The binder, a nanobody, covers a mostly helical surface of a heavy-metal-associated domain-containing protein from Halobacteriovorax, where glycines and hydrophobic side chains lie beside lysines. All structures and outcomes here are computed predictions, and real binding may differ.

Target sequence: MKKIILLLTFLISVSIQADNTVTKDYYVKGMTCGGCILGVKVALKKAEGVQFLDQNVSVGIARIKFNEKQYNGEETDCNASRAIEKYTEYKVFLDKAHKKLACNQL

Starting binder: QVQLQESGGGLVQAGGSLRLSCAASGSISNIEEMGWYRQAPGKQREFVAISKQGLFFSAGSVKGRFTISRDNAKNTVYLQMNSLEPEDTAVYYCNVEDRGRSYWGQGTQVTVSA

The predicted pose of the binder on its target:
């Protein structure tokens, strides 16, 4: 557990002996109810091009844990965003203020 | 060992309504999820609606038009489809998850004419 403390110091990076993981927070505008949360969970579980270790979805936030081979930067962000939008019509952002779309591809 | 019987499909004009039913029978212990998927000719099967733990969700493409409901006493899930459009033409499949096992119905055809 000592190495997890070091990973938290860098905030954005994770590097441990057996767990090279990236945690991404996707801010989902409109996800305000239990059924809405269920919809986002299903969208991510069924998404093509998105594989992950774990998901924690709550009001307004989809927190996804990837290993380093599962996370490919903007490509993964776009795949997750497109899956959520396709099934729910919710827009997905990289910031809490909803100013930066997770996917800028039209 | 779970058997699914879908019903309620058919031919309907655009703007019309249909109600699909899917009854689960057999060796049922505790159905976790029940839902609807559809597959149009030449397309991949897509999610339509799901019920889990008293919660319900319909896909954005059918939001406001399709409503899923569930009768736990009958192990039956329903899909009320209103304001049907030709784009809704597909084979509709029932899906049940029970104790980590996934079961699929044979599908029911819904055809929406212009």
């Amino acid at each position: 557990m000592k190495k997890i403390i070091l990973l938290l110091t860098f905030l954005i990076s994770v590097s441990i002996q057996a767990d090279n993981t990236v945690t991404k927070d996707y801010y989902v505008k409109g996800m305000t109810c239990g059924g809405c949360i269920l919809g986002v969970k299903v969208a991510l579980k069924k998404a093509e091009g998105v594989q992950f270790l774990d998901q924690n979805v709550s009001v307004g936030i989809a927190r996804i844990k990837f290993n380093e081979k599962q996370y490919n930067g903007e490509e993964t962000d776009c795949n997750a965003s497109r899956a959520i939008e396709k099934y729910t019509e919710y827009k997905v952002f990289l910031d809490k203020a909803h100013k930066k779309l997770a996917c800028n591809q039209l | 060992q779970v058997q699914l019987q879908e019903s309620g499909g058919g031919l309907v004009q655009a703007g019309g309504s249909l109600r699909l039913s899917c009854a689960a029978s057999g060796s049922i212990s505790n159905i976790e999820e029940m839902g609807w998927y559809r597959q149009a000719p030449g397309k991949q099967r897509e999610f339509v609606a799901i019920s889990k733990q008293g919660l319900f969700f319909s896909a954005g493409s059918v939001k406001g038009r399709f409503t899923i409901s569930r009768d736990n006493a009958k192990n039956t899930v329903y899909l009320q489809m209103n304001s049907l459009e030709p784009e809704d033409t597909a084979v509709y499949y029932c899906n049940v998850e029970d104790r980590g096992r996934s079961y699929w119905g044979q599908g029911t055809q819904v055809t929406v004419s212009a």

Numbering runs sequentially along each chain, with no antibody scheme. At the start, the binder's CDR2 loop lies along the target helix from G34 to V42. In the binder's framework, F47 rests on target V42 and Y87, Y37 meets target K46, Q44 hydrogen-bonds to target E48, and G60 bonds backbone to backbone with target Y87. Each round edits the baseline, meaning the best design so far.

Round 1. Binder E33 has no steady target contact, while I50 rests on target L38 and V42. Are E33W and I50V predicted to disrupt association with the target?

Result: Yes, association is disrupted, and the baseline stays. The variant cannot be placed reliably, so contacts do not explain the loss.

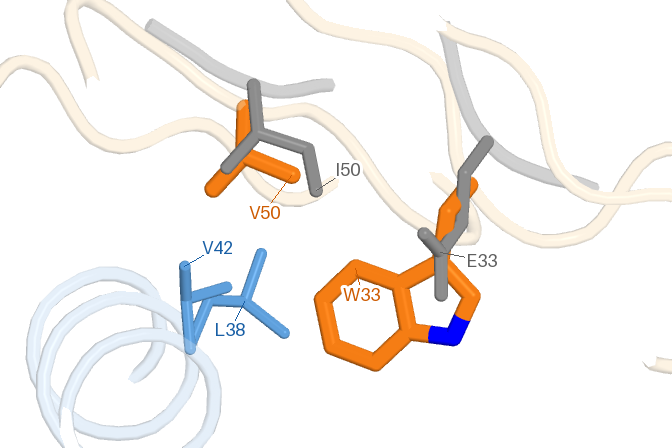
I50V and E33W near target L38 and V42, with old side chains gray, new ones orange and target residues blue. Each close-up shows one of several predicted models, with close polar atoms joined by dashes; only those that persist from model to model count as bonds in the text.

Round 2. Binder I50 sits on target L38 and V42, L55 meets target G34, and A59 grazes target Y87. What is the predicted effect of I50R, L55A and A59I on binding?

Result: Strongly negative, and the edits are dropped. No dependable pose emerges. One possible cause is arginine's charge on a hydrophobic patch.

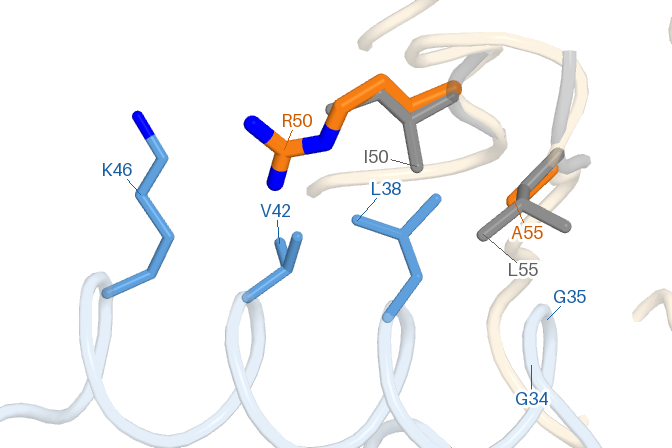
I50R and L55A overlaid on the earlier pose, with target G34, L38 and V42.

Round 3. Binder F57 lies across target G35, C36, G39 and T88, F56 brushes target G35, and I50 covers target L38 and V42. Do I50L, F56H and F57W strengthen predicted binding?

Result: No, it gets much weaker, and the baseline stands. Placement is uncertain. Tryptophan may be too bulky for the site phenylalanine occupies, though that edit is not tested alone.

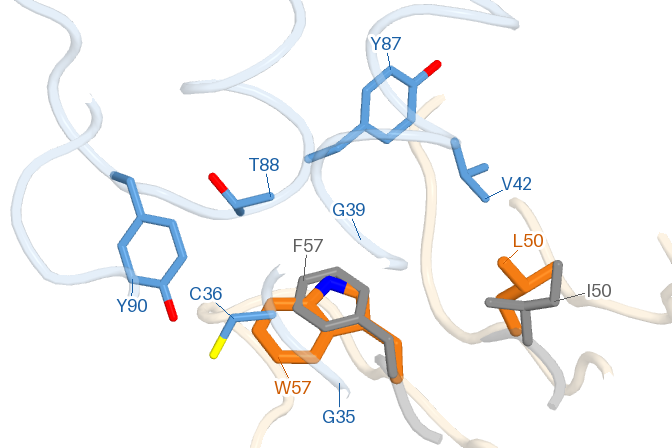
F57W and I50L with target G35, C36, G39, V42 and T88.

Round 4. Binder K52 leans on target L38, and F57 covers the patch around target G35 and G39. Is the K52W, F57G variant expected to hold on as well as before?

Result: No, it holds on less well and is set aside. Its pose is unresolved, but glycine plausibly leaves bare the surface that the ring covered.

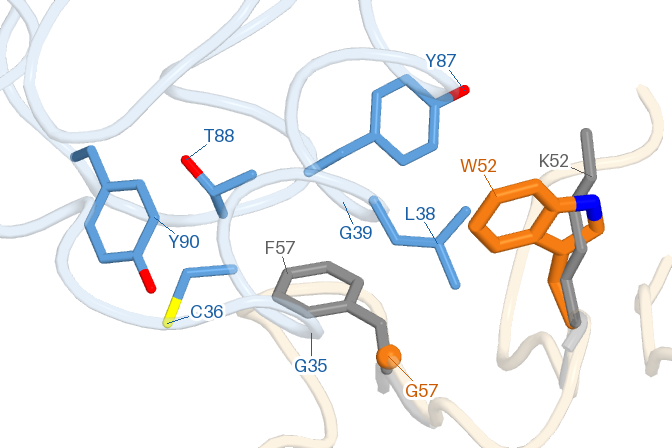
F57G and K52W overlaid on the earlier pose, with target G35, C36, L38 and G39.

Round 5. Binder K52 touches target L38, and L55 touches target G34. Would the K52D, L55R variant be predicted to bind better or worse than the baseline?

Result: Worse, so the starting design remains. With no trustworthy pose, there are no contacts to explain why.

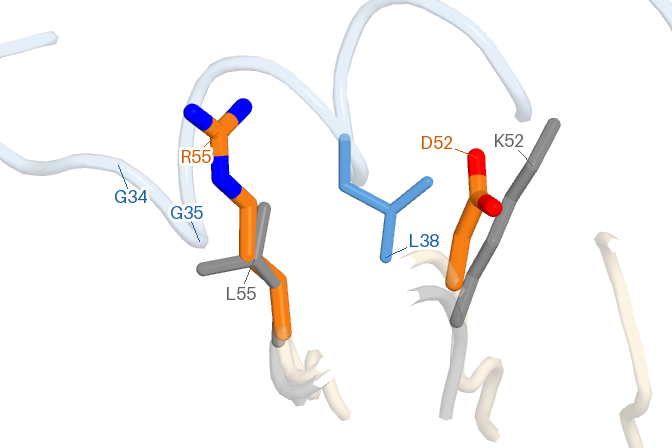
L55R and K52D beside target G34, G35 and L38.

Round 6. Binder E33 and S102 lack steady target partners, while K52 rests on target L38. Are E33W, K52D and S102D predicted to disrupt association?

Result: No, association is greatly promoted, and all three edits enter the baseline. Binder W33 lies on target V42 and K45, D52 still meets target L38, and D102 forms a salt bridge with target K46. Binder N95 gains a hydrogen bond to that lysine, and binder Y37 now presses against and hydrogen-bonds to target Y87. Added hydrophobic cover and complementary charge probably help, though no single edit can claim the gain.

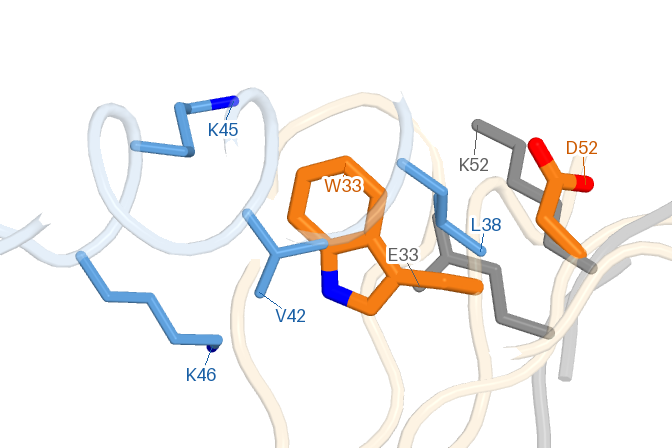
E33W and K52D with target L38, V42, K45 and K46.

Round 7. Binder I50 contacts target L38 and V42, and F56 skims target G35 and L38. What is the computed effect of I50E and F56L on binding?

Result: Strongly negative, and neither is kept. The variant has no reliable placement. Burying a carboxylate against hydrophobic side chains is a likely cost.

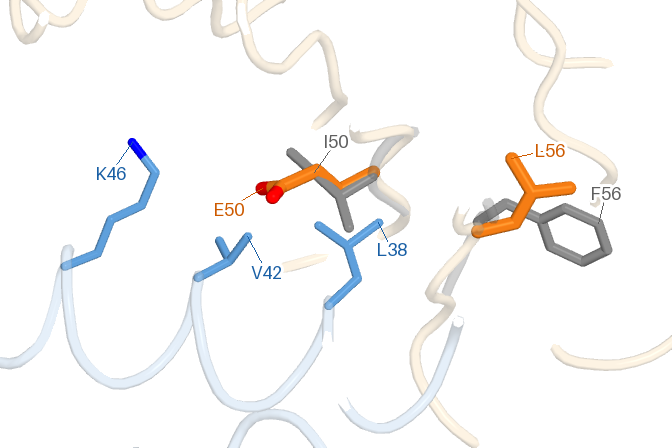
I50E and F56L overlaid on the earlier pose, with target L38, V42 and K46.

Round 8. Binder F56 grazes target G35 and L38, and N95 hydrogen-bonds to target K46. Do F56T and N95Q strengthen modelled binding?

Result: No, it gets weaker, and the baseline stays. Binder T56 keeps the same faint contacts, but Q95 only brushes target K46. The longer side chain may put its amide out of position for the hydrogen bond.

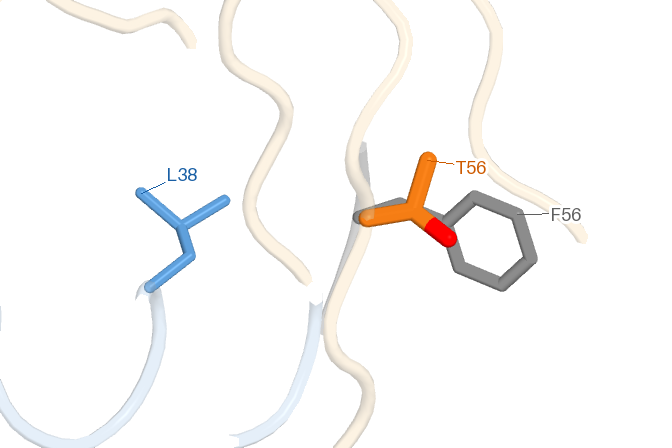
F56T beside target L38.

Round 9. Binder W33 covers target V42 and K45, D52 meets target L38, and F56 skims target G35 and L38. Is the W33E, D52K, F56N variant expected to hold on as well as before?

Result: No, it holds on far less well and is discarded. Binder E33 forms a salt bridge with target K45, K52 rests on target L38, and N56 grazes target G35. Binder F47 and G60 recover their starting contacts, while Y37 loses target Y87 and N95 loses its bond to target K46. The salt bridge apparently cannot make up for these losses and the missing ring.

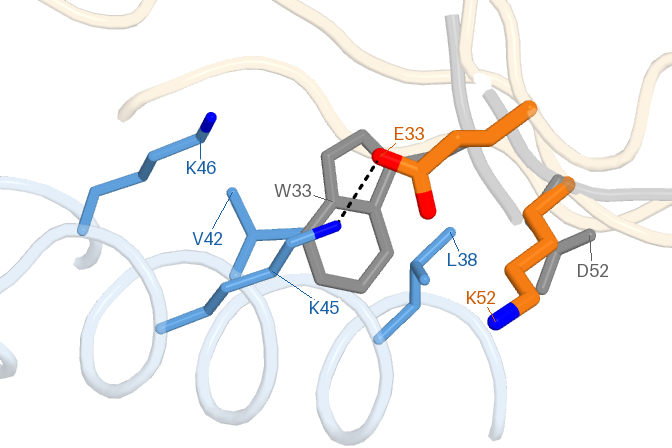
W33E and D52K with target L38, V42, K45 and K46.

Round 10. Binder L55 sits on target G34, and S58 has no steady target partner. Would the L55R, S58E variant be predicted to bind better or worse than the baseline?

Result: Better, and both edits carry forward. Binder R55 reaches target L38 as well as G34, despite lying near the like charge of target K41, while E58 makes no lasting contact. The wider packing may help, but L55R also appeared in the losing variant of round 5, so any benefit seems to depend on its surroundings.

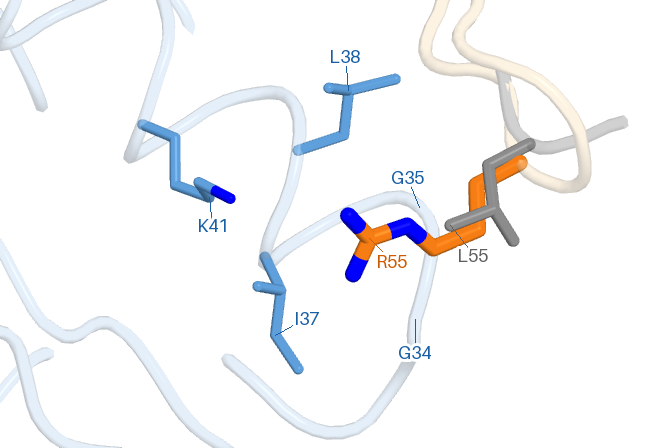
L55R with target G34, L38 and K41.

Round 11. Binder I50 rests on target L38 and V42, and S51 just reaches target L38. Are I50R and S51R predicted to disrupt association?

Result: Yes, severely, and the baseline stands. No clear pose forms. As in rounds 2 and 7, charge at binder position 50 is a suspect, here with added bulk.

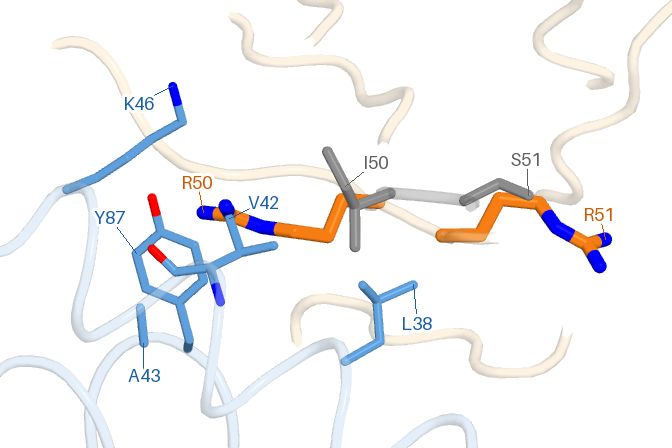
I50R and S51R overlaid on the earlier pose, with target L38, V42 and Y87.

Round 12. Binder W33 lies on target V42 and K45, E97 forms a salt bridge with that lysine, and F57 spans target G35, C36, G39 and T88. What is the predicted effect of W33D, F57L and E97Q on binding?

Result: Negative, and the edits are dropped. The pose shifts. Binder D33 pairs with target K41 and K45, E32 and Q97 engage target K41, and L57 moves onto target L38. Binder Y37 and F47 both leave target Y87. The new polar contacts seem not to repay the lost aromatic packing.

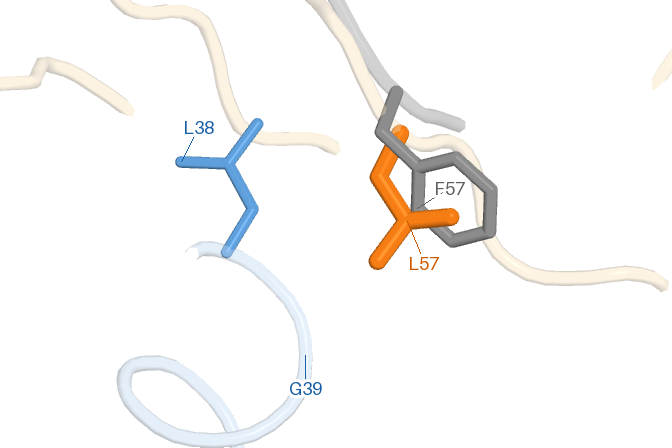
F57L with target L38 and G39, the old binder overlaid on the new pose.

Round 13. Binder W33 covers target V42 and K45, D52 touches target L38, and R55 spans target G34 and L38. Do W33E, D52K and R55L strengthen predicted binding?

Result: No, it gets much weaker, and the baseline stays. Binder E33 pairs with target K45, K52 meets target L38, and L55 keeps only target G34. Binder G60 regains its backbone bond, but Y37 loses target K46 and Y87. The echo of round 9 suggests that W33, D52 or both support the favored arrangement.

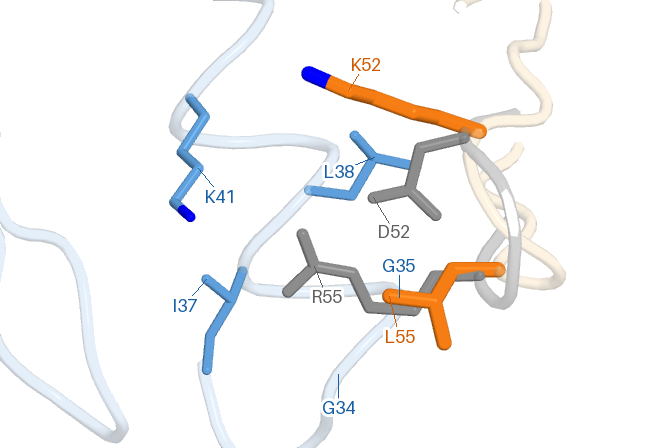
R55L and D52K with target G34, L38 and K41.

Round 14. Binder R55 rests on target G34 and L38, and F57 on target G35, C36, G39 and T88. Is the R55L, F57Y variant expected to hold on as well as before?

Result: No, it holds on far less well and is set aside. Binder Y57 keeps phenylalanine's partners, while L55 only grazes arginine's. Looser packing or a poorly accommodated hydroxyl could contribute, but the contacts hardly explain so large a drop.

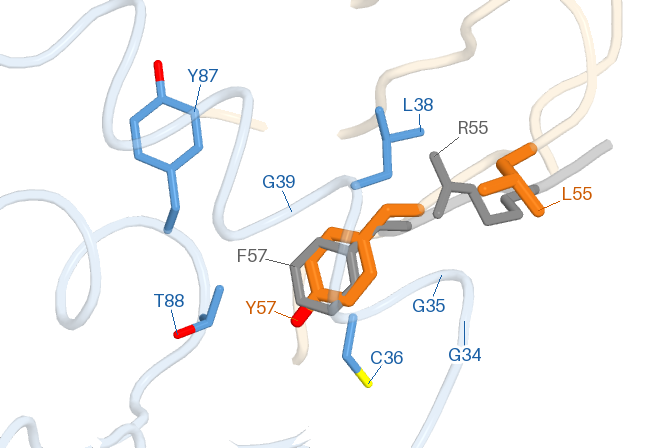
F57Y and R55L with target G34, G35, C36, L38, G39 and T88.

Round 15. Binder I50 sits on target L38 and V42, while R99 has no steady target contact. Would the I50V, R99S variant be predicted to bind better or worse than the baseline?

Result: Better, and both edits are kept. Binder V50 retains the same partners, S99 stays unengaged, and Y37 loses its packing against target K46. These contacts do not explain the gain, though shedding a positive charge may suit a lysine-bearing surface. I50V was also part of round 1's loss, so valine is not clearly the cause.

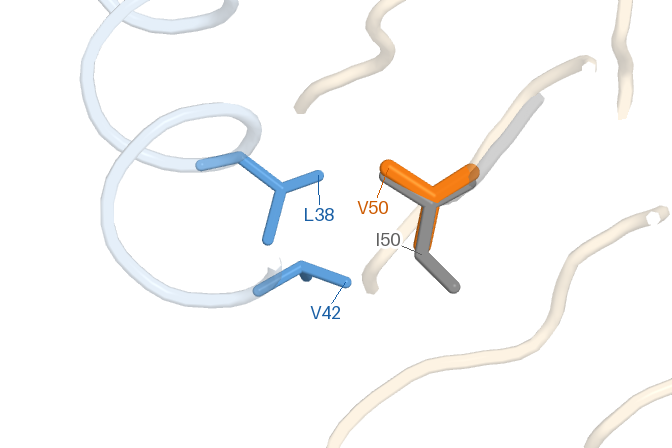
I50V against target L38 and V42.

Round 16. Binder S51 brushes target L38, and N95 hydrogen-bonds to target K46. Are S51F and N95Y predicted to disrupt association?

Result: Yes, severely, and neither is kept. The pose is uncertain. Large rings may crowd positions that suit small polar side chains.

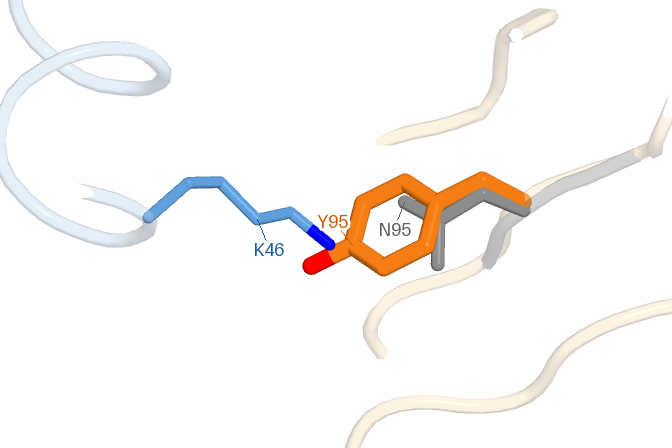
N95Y overlaid on the earlier pose, beside target K46.

The best design overall comes from round 15. It carries E33W, I50V, K52D, L55R, S58E, R99S and S102D, and is predicted to bind far better than the start.

Final binder: QVQLQESGGGLVQAGGSLRLSCAASGSISNIEWMGWYRQAPGKQREFVAVSDQGRFFEAGSVKGRFTISRDNAKNTVYLQMNSLEPEDTAVYYCNVEDSGRDYWGQGTQVTVSA

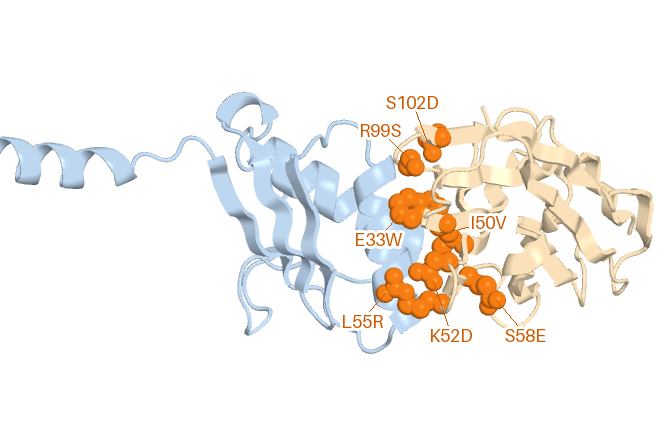
The final complex, with the target pale blue, the binder pale orange and side chains that differ from the start as orange spheres.

The predictions favor a hydrophobic center along the target helix. Binder F57 covers target G35, C36, G39 and T88, where glycines let a flat ring approach closely. Valine or isoleucine at binder position 50 meets target L38 and V42, and W33 extends the cover to target V42 and K45. Binder D52 and R55 flank target L38, while Y37 and F47 hold target Y87.

Around that center, they favor acidic and short polar partners for the target's lysines: binder E97 and the G100 backbone for target K45, and binder D102 and N95 for target K46. They disfavor charge at binder position 50, replacing F57, enlarging S51 or N95, and trading W33 for an acid. Every round combines edits, so these are preferences in context: E33W, I50V, K52D and L55R each appear in a losing variant before joining the best design.